Editing a nanobody against the protease Prp

The target is the ribosomal-processing cysteine protease Prp from Lapidilactobacillus, or possibly one domain of it: MIQVVLHHEGDLTTPIDGYRIYGHANYAEKGQDIVCAAVSVLSVTITDELEAPIIESHSDNTLGVTQFKDCPENRVLINALEHGLRSIQRDYGGFIAVNDATGGW

The starting binder is a 117-residue nanobody, numbered sequentially rather than by an antibody scheme: QVQLQESGGGLVQAGGSLRLSCAASGSTIRNYLLGWYRQAPGKQRELVAVIFGSGTNYADSVKGRFTISRDNAKNTVYLQMDSLRPEDTAVYYCNALDLFGGEGEYWGQGTQVTVSS

This is the structural model for those sequences.
Amino acid sequence: MIQVVLHHEGDLTTPIDGYRIYGHANYAEKGQDIVCAAVSVLSVTITDELEAPIIESHSDNTLGVTQFKDCPENRVLINALEHGLRSIQRDYGGFIAVNDATGGW
Amino acid sequence: QVQLQESGGGLVQAGGSLRLSCAASGSTIRNYLLGWYRQAPGKQRELVAVIFGSGTNYADSVKGRFTISRDNAKNTVYLQMDSLRPEDTAVYYCNALDLFGGEGEYWGQGTQVTVSS
């Protein structure tokens, strides 16, 4: 199962200031896993459009992305990421879980 | 399957510069977490730099001196090393990790960098 953590600076009403993504969907075999493909393309495309974010690589093969500027353009990008990931979860529940965090990760 | 080939290593005097290249073949590495690691004799392999999308990070010991970059059209990742010090002497390895697609992790064979006083 793919695990997504959307981190909020304050409470859940505050903007997302970071995200972590790890694990594998195991929806289908390698090269045919549409859940993995969707998460991969969405993740790299949005991250590529953010202005110089910090990659927090962890020893557990976790993608962490933080320290992107809080500006209207990045808020649109992050909202698209969240909406896309939650849409995948809605359609492919059991293969991806999207959770929110408000303090420690 | 991905195959990684490093190049650009060599002998350089302290204060000098080198640019390492890592050419990937077999598959596109655009969606991978890409990195450079190094291993000095008798030491553990350590992270030098990573890149994913436009995002980067660096080990504290190289921050401000080294720059990771990539060229997706050439399927290649680079490490620009400036203001080299004898402590930077190591074998440098390219790494590509498929975080979500299940391909796993790939390593190059390494390239030697030697910085003389």

The site combines a helical stretch of the target (Cys36 to Asp48), neighboring strands (including Ile21, Ile55 and Leu63) and a loop carrying His24 and Lys30. The binder's CDR2 lies against the helix and the Ile55 strand, CDR3 reaches from Asn61 across to Lys30, and Asn31 of CDR1 hydrogen-bonds to the target's Ser40.

All structures and outcomes here are computer predictions, not measurements. Each round edits the parent, meaning the best design so far, and is compared with it.

Round 1 tries Gly55→Ser/Gly102→Arg, for a large predicted loss. In the parent, Gly55 of CDR2 grazes the target's Pro53 and Ile55, and Gly102 of CDR3 grazes its His24 and Lys30. The variant has no reliable pose. Either loop may need glycine's flexibility, but the paired edits cannot be judged separately.

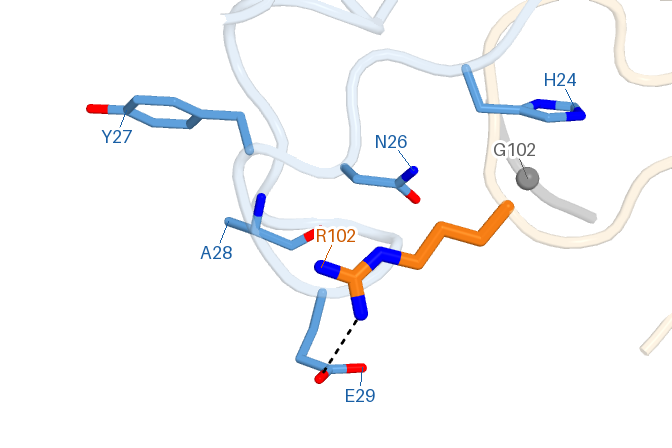
Gly102→Arg near the target's His24 and Glu29, with the old side chain gray, the new one orange and target residues blue. These views use one predicted model apiece and draw its polar contacts as dashes; the text goes by what most predictions agree on, which may be fewer bonds.

In round 2, Gly53→Pro is strongly disfavored by the calculation. This CDR2 glycine lightly touches the target's Val44 and Asp48, and with proline the model finds no convincing placement. The ring adds bulk and restricts the backbone, probably ill suited to a turn so near the helix.

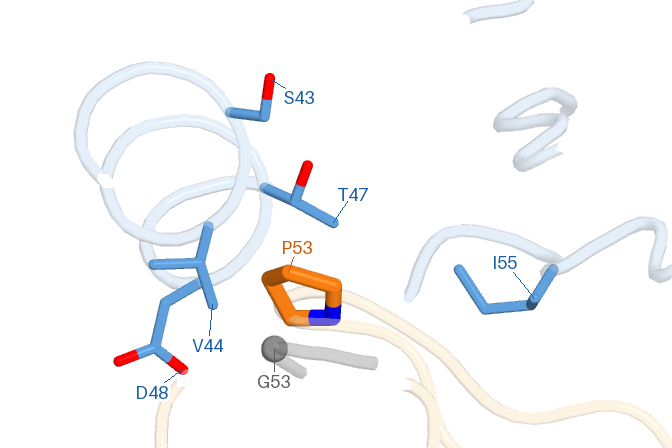
Gly53→Pro overlaid on the parent's pose, by the target's Val44 and Asp48.

With Gly53→Arg/Leu97→Phe in round 3, the modelled interaction gets much weaker. Arginine could in principle pair with the target's Asp48, while phenylalanine enlarges a CDR3 side chain resting on its Asn61. No dependable pose emerges, so crowding at either spot is only a guess.

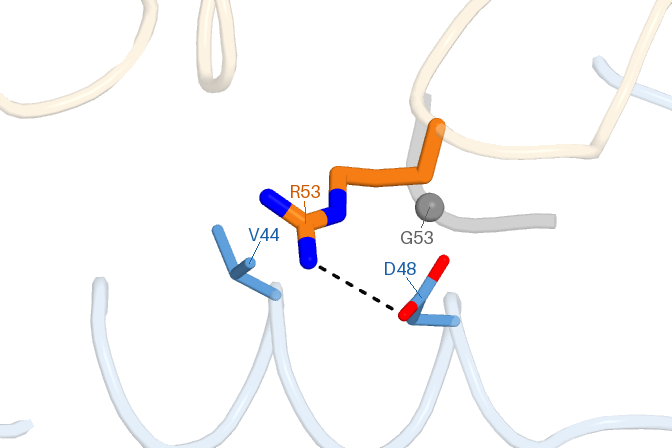
Gly53→Arg beside the target's Val44 and Asp48.

Round 4, Ser54→Tyr, is predicted to impair binding severely. The binder's serine hydrogen-bonds to the target backbone at Thr47, Asp48 and Leu50, where the helix ends. Tyrosine stays against Asp48 but loses those side-chain bonds, and the binder's Thr56 loses its backbone bond to the target's Ile55. A new salt bridge elsewhere does not compensate. A short hydroxyl side chain seems suited to capping this helix.

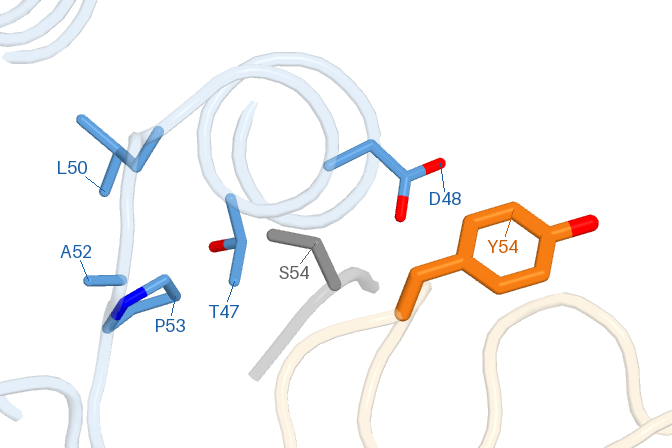
Ser54→Tyr with the target's Thr47, Asp48 and Leu50.

Round 5 pairs Asn57→Ile/Leu97→Phe and brings a large predicted loss. The parent's Asn57, in CDR2, rests on the target's Ile54 and hydrogen-bonds to its Ile55 backbone, which an isoleucine side chain cannot do. The variant's pose is uncertain, and the edit to Leu97 could equally be responsible.

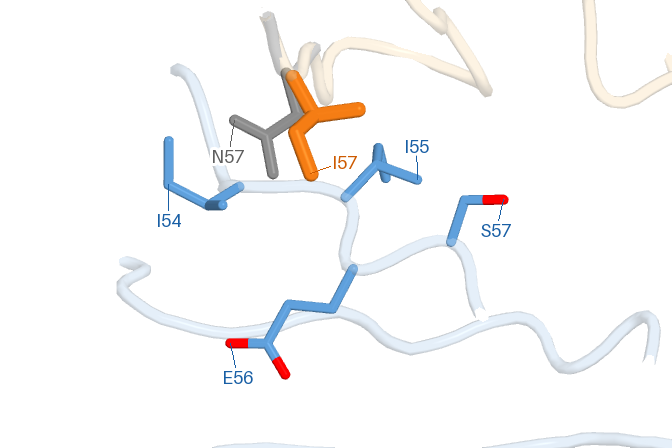
Asn57→Ile overlaid on the parent's pose, along the target's Ile54 to Ser57.

Val50→Tyr, in round 6, is predicted to diminish binding sharply. This CDR2 valine sits on the target's Ile55 and Ser57. Tyrosine keeps both contacts, adds Glu56 and bonds to the Ser57 backbone, but the binder's Phe52 comes away from Ile55. The larger ring may gain its contacts at a neighbor's expense.

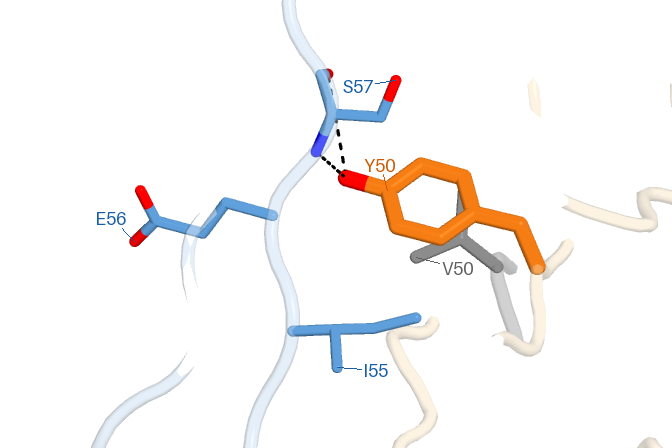
Val50→Tyr against the target's Ile55, Glu56 and Ser57.

In round 7, Leu99→Tyr makes the modelled interaction weaker. This CDR3 leucine lies on the target's Asn61 and Leu63. Tyrosine retains both and adds a hydrogen bond to the Thr62 backbone, so the contacts do not explain the result.

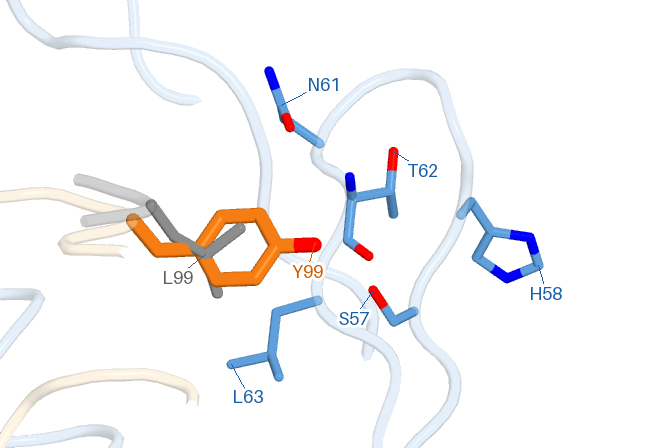
Leu99→Tyr near the target's Asn61, Thr62 and Leu63.

Round 8 makes Glu103→Trp, a predicted loss. The CDR3 glutamate forms a salt bridge with the target's Lys30, whereas tryptophan finds no lasting contact. This exposed lysine appears better served by an opposite charge than by an aromatic ring.

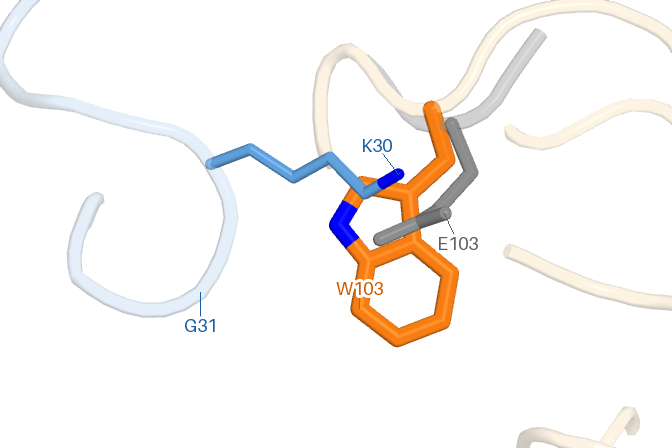
Glu103→Trp near the target's Lys30 and Gly31.

The calculation heavily disfavors round 9, Gly53→Ala/Leu99→Ser. Alanine adds a methyl group by the target's Val44 and Asp48, while serine removes the hydrophobic bulk that covered its Leu63. No credible pose results. Each substitution at Gly53 has come with a large predicted loss, though only proline was tested alone.

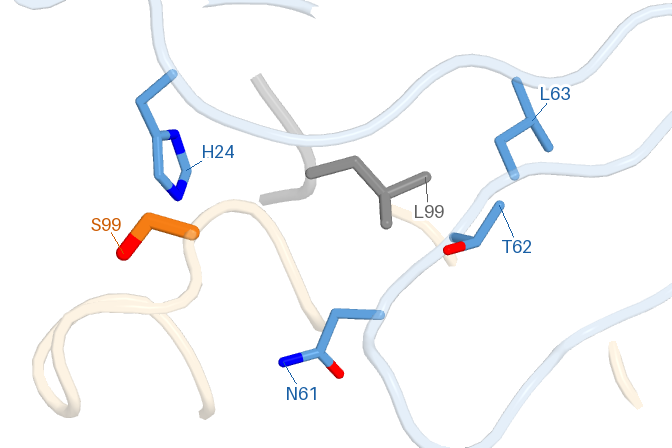
Leu99→Ser overlaid on the parent's pose, by the target's Asn61 and Leu63.

Phe52→Val in round 10 gives a large predicted loss. The CDR2 phenylalanine lies between helix and strands, touching the target's Ser43, Val44, Thr47, Ile55 and Leu63. With valine the binder has no well-defined position, probably because so short a side chain cannot fill this pocket.

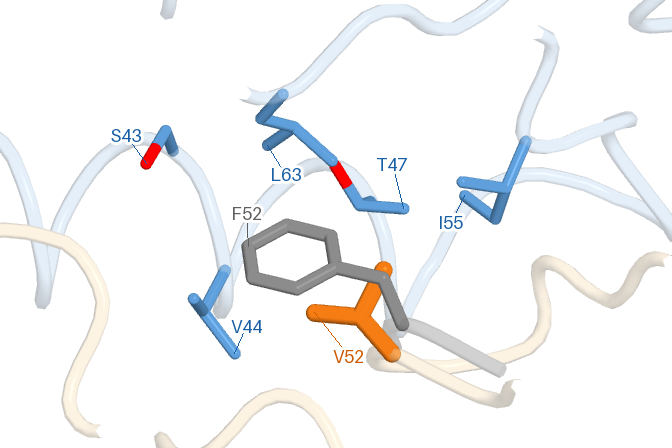
Phe52→Val among the target's Ser43, Val44, Thr47, Ile55 and Leu63.

Round 11 tries Asp98→Glu/Gly101→Asp, for a predicted gain. Both CDR3 residues previously only brushed the target. The longer Glu98 now forms a salt bridge with the target's Lys30, while Asp101 lies against Lys30 and Cys36 and bonds to the Gly31 backbone, despite the like charge of the target's Asp33 nearby. The binder's Phe100 also gains contact with Ile2 and Cys36, and its Gly102 bonds to His24. The credit belongs to the pair, and both edits enter the parent.

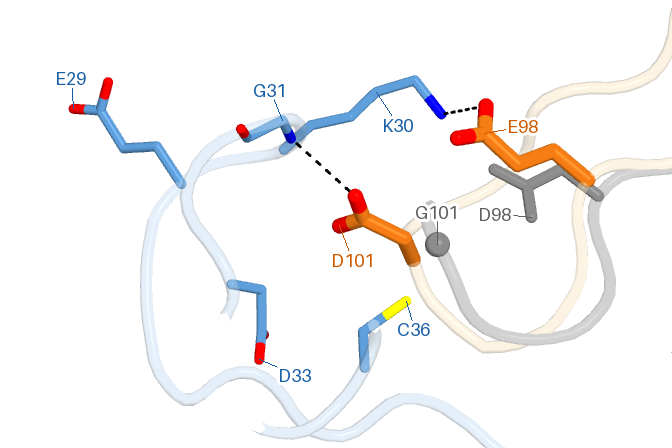
Asp98→Glu/Gly101→Asp around the target's Lys30, Gly31, Asp33 and Cys36.

In round 12, Leu33→Trp/Ser54→Asp is predicted to impair binding greatly, leaving no trustworthy pose. Tryptophan adds bulk where the CDR1 leucine only skims the target's Ile55 and Thr62. Aspartate replaces a hydrogen-bond donor with a negative charge beside the target's Asp48 and backbone carbonyls. Either could be responsible.

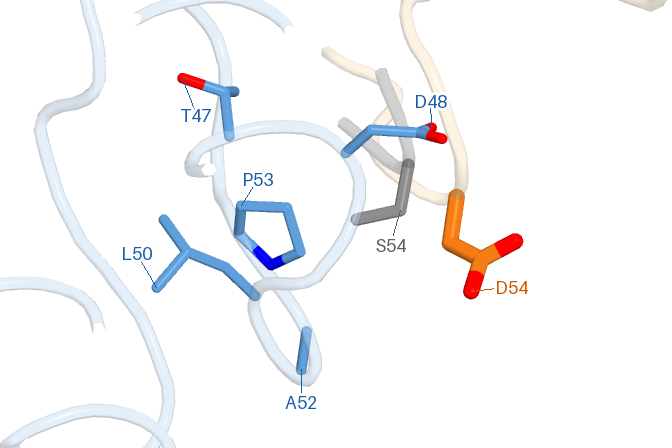
Ser54→Asp by the target's Thr47, Asp48 and Leu50.

With Gly55→Trp/Leu97→Gln in round 13, the modelled interaction weakens. Tryptophan covers the target's Pro53 and Ile55 and bonds to its Thr47 and Asp48 backbone, while glutamine adds backbone bonds at Asp60 and Asn61. However, the binder's Ser54 loses its bond to Thr47, and its Phe52 leaves Ser43. The new contacts may displace better ones.

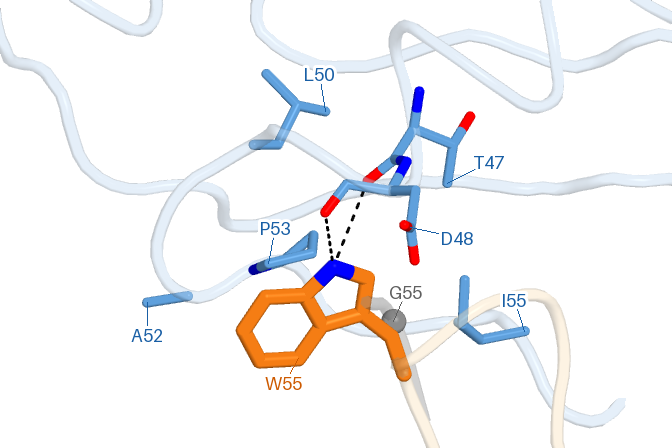
Gly55→Trp near the target's Thr47, Asp48, Pro53 and Ile55.

Round 14, Phe52→Tyr, is predicted to improve binding. The ring keeps its packing in the pocket and adds hydrogen bonds to the target's Ser43 and the backbone of Val44. Taken with the valine result, this suggests a pocket that needs a large ring and has polar partners for a hydroxyl. Tyr52 is carried forward.

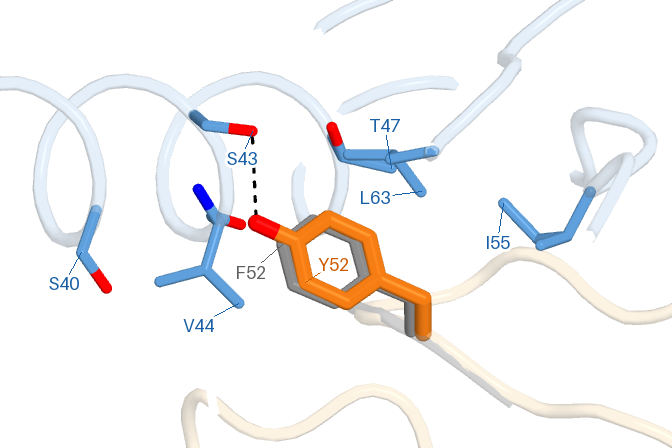
Phe52→Tyr among the target's Ser43, Val44, Thr47, Ile55 and Leu63.

Asn31→Asp/Asp101→Ser, in round 15, leaves predicted binding about the same. The binder's residue 31 moves from light contact with the helix to packing on the target's Val44, while Ser101 gives up the packing on Lys30 and Cys36. Asp101 may be dispensable, or the edits may offset each other. The parent stays unchanged.

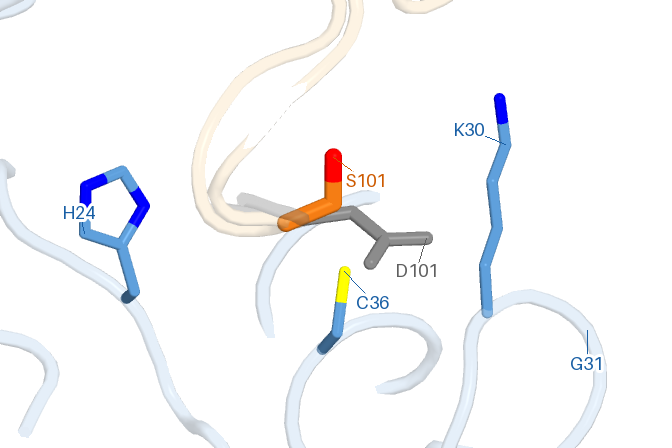
Asp101→Ser near the target's His24, Lys30 and Cys36.

Round 16 makes Phe100→Tyr/Gly102→Thr, a large predicted loss. Tyrosine still sits on the target's Ile2, Ile21, Val39 and Ser40, but the backbone bond to Ala25 is gone. Threonine touches His24 without glycine's backbone bond, which shifts to the binder's Asp101. The loop may be seated less well, through either edit.

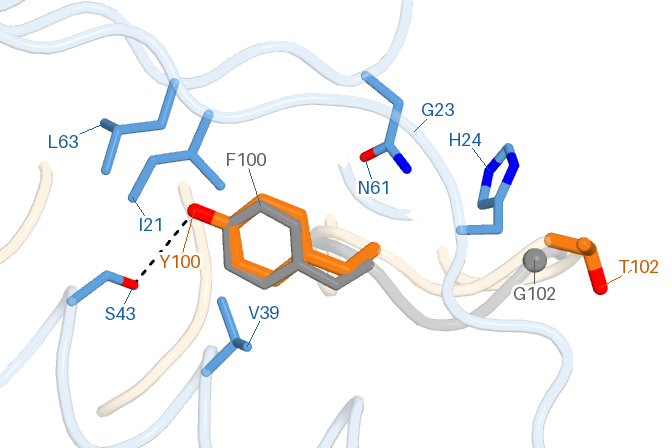
Phe100→Tyr/Gly102→Thr with the target's Ile21, His24 and Val39.

Ser54→Arg/Phe100→Asp in round 17 makes the modelled interaction far weaker. Arginine gains a salt bridge with the target's Asp48 but drops serine's bonds to Thr47 and Leu50. Aspartate touches Ile2 and Cys36 but abandons Ile21, Val39 and Ser40. Both losing the helix cap and putting a charge in a hydrophobic pocket are plausible costs.

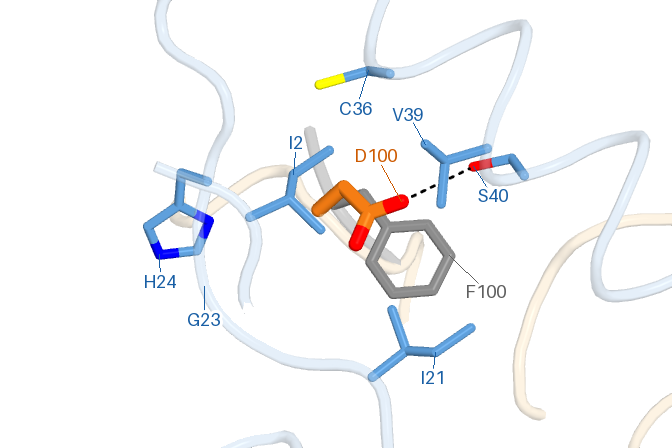
Phe100→Asp among the target's Ile2, Ile21, Cys36 and Val39.

In round 18, Phe100→Pro is strongly disfavored by the calculation, and no stable placement is found. Proline removes the aromatic ring from the target's Ile21 and Val39 and has no backbone NH to donate. Both the pocket packing and the backbone bond to the target's Ala25 probably suffer.

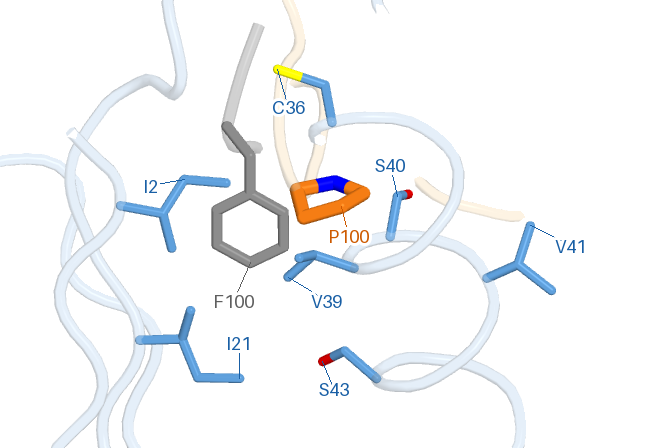
Phe100→Pro overlaid on the parent's pose, near the target's Ile21, Val39 and Ser40.

Round 19, Leu99→Tyr/Gly102→Arg, is predicted to diminish binding greatly. Tyrosine adds the target's Thr62 to the Leu63 contact, and arginine rests on His24 without glycine's backbone bond. The pose shifts, creating new contacts with the target's Ser57 and Asp48 but pulling the binder's Tyr52 off Ser43 and its Val50 off Ile55. Edits in CDR3 can thus apparently unsettle CDR2.

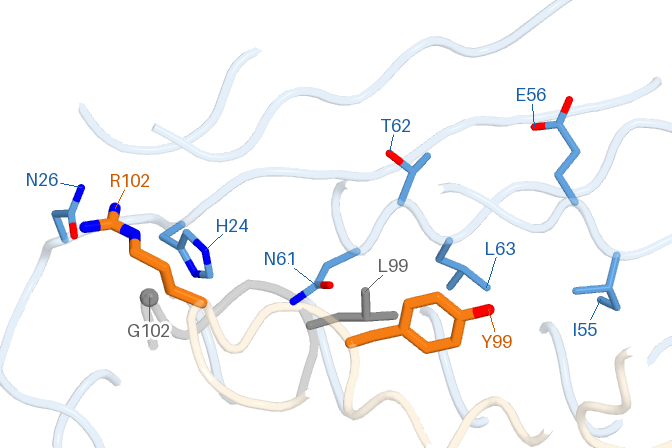
Leu99→Tyr/Gly102→Arg near the target's His24, Thr62 and Leu63.

The best design overall comes from round 14 and carries Phe52→Tyr/Asp98→Glu/Gly101→Asp. It has a confidently modelled interface and is predicted to bind better than the starting nanobody: QVQLQESGGGLVQAGGSLRLSCAASGSTIRNYLLGWYRQAPGKQRELVAVIYGSGTNYADSVKGRFTISRDNAKNTVYLQMDSLRPEDTAVYYCNALELFDGEGEYWGQGTQVTVSS

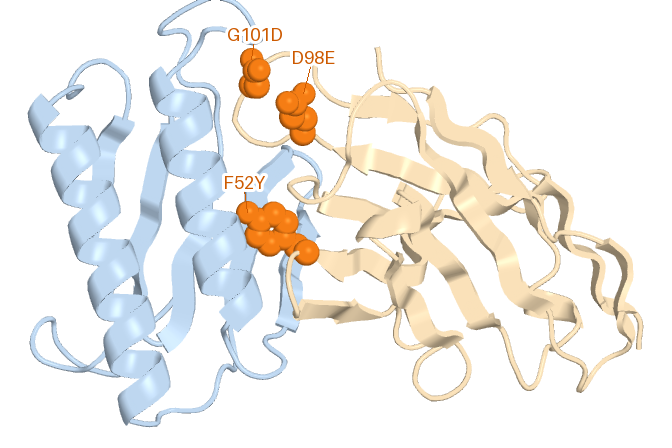
The final complex, with the target pale blue, the binder pale orange and the side chains that differ from the start as orange spheres.

The predictions favor a binder with two aromatic anchors: tyrosine at position 52, bonding to the target's Ser43, and phenylalanine at 100, over its Ile2, Ile21 and Val39. Around them they favor a small hydrogen-bond donor, serine, at 54 to cap the helix, and aliphatic side chains at 50 and 99 against the target's Ile55 and Leu63. The binder's Thr56 and Asn57 hold the target backbone around Ile55. Near the target's Lys30, acidic CDR3 residues are favored, namely Glu98 together with Asp101, and glutamate over tryptophan at 103.

The calculations argue against shrinking either anchor, putting tyrosine at binder positions 50, 54 or 99, or introducing proline at 53 or 100. Glycines 53, 55 and 102 look best left alone, although most of that evidence comes from paired edits. Extra contacts from a larger side chain often come with a predicted loss here, especially when existing packing or backbone bonds give way.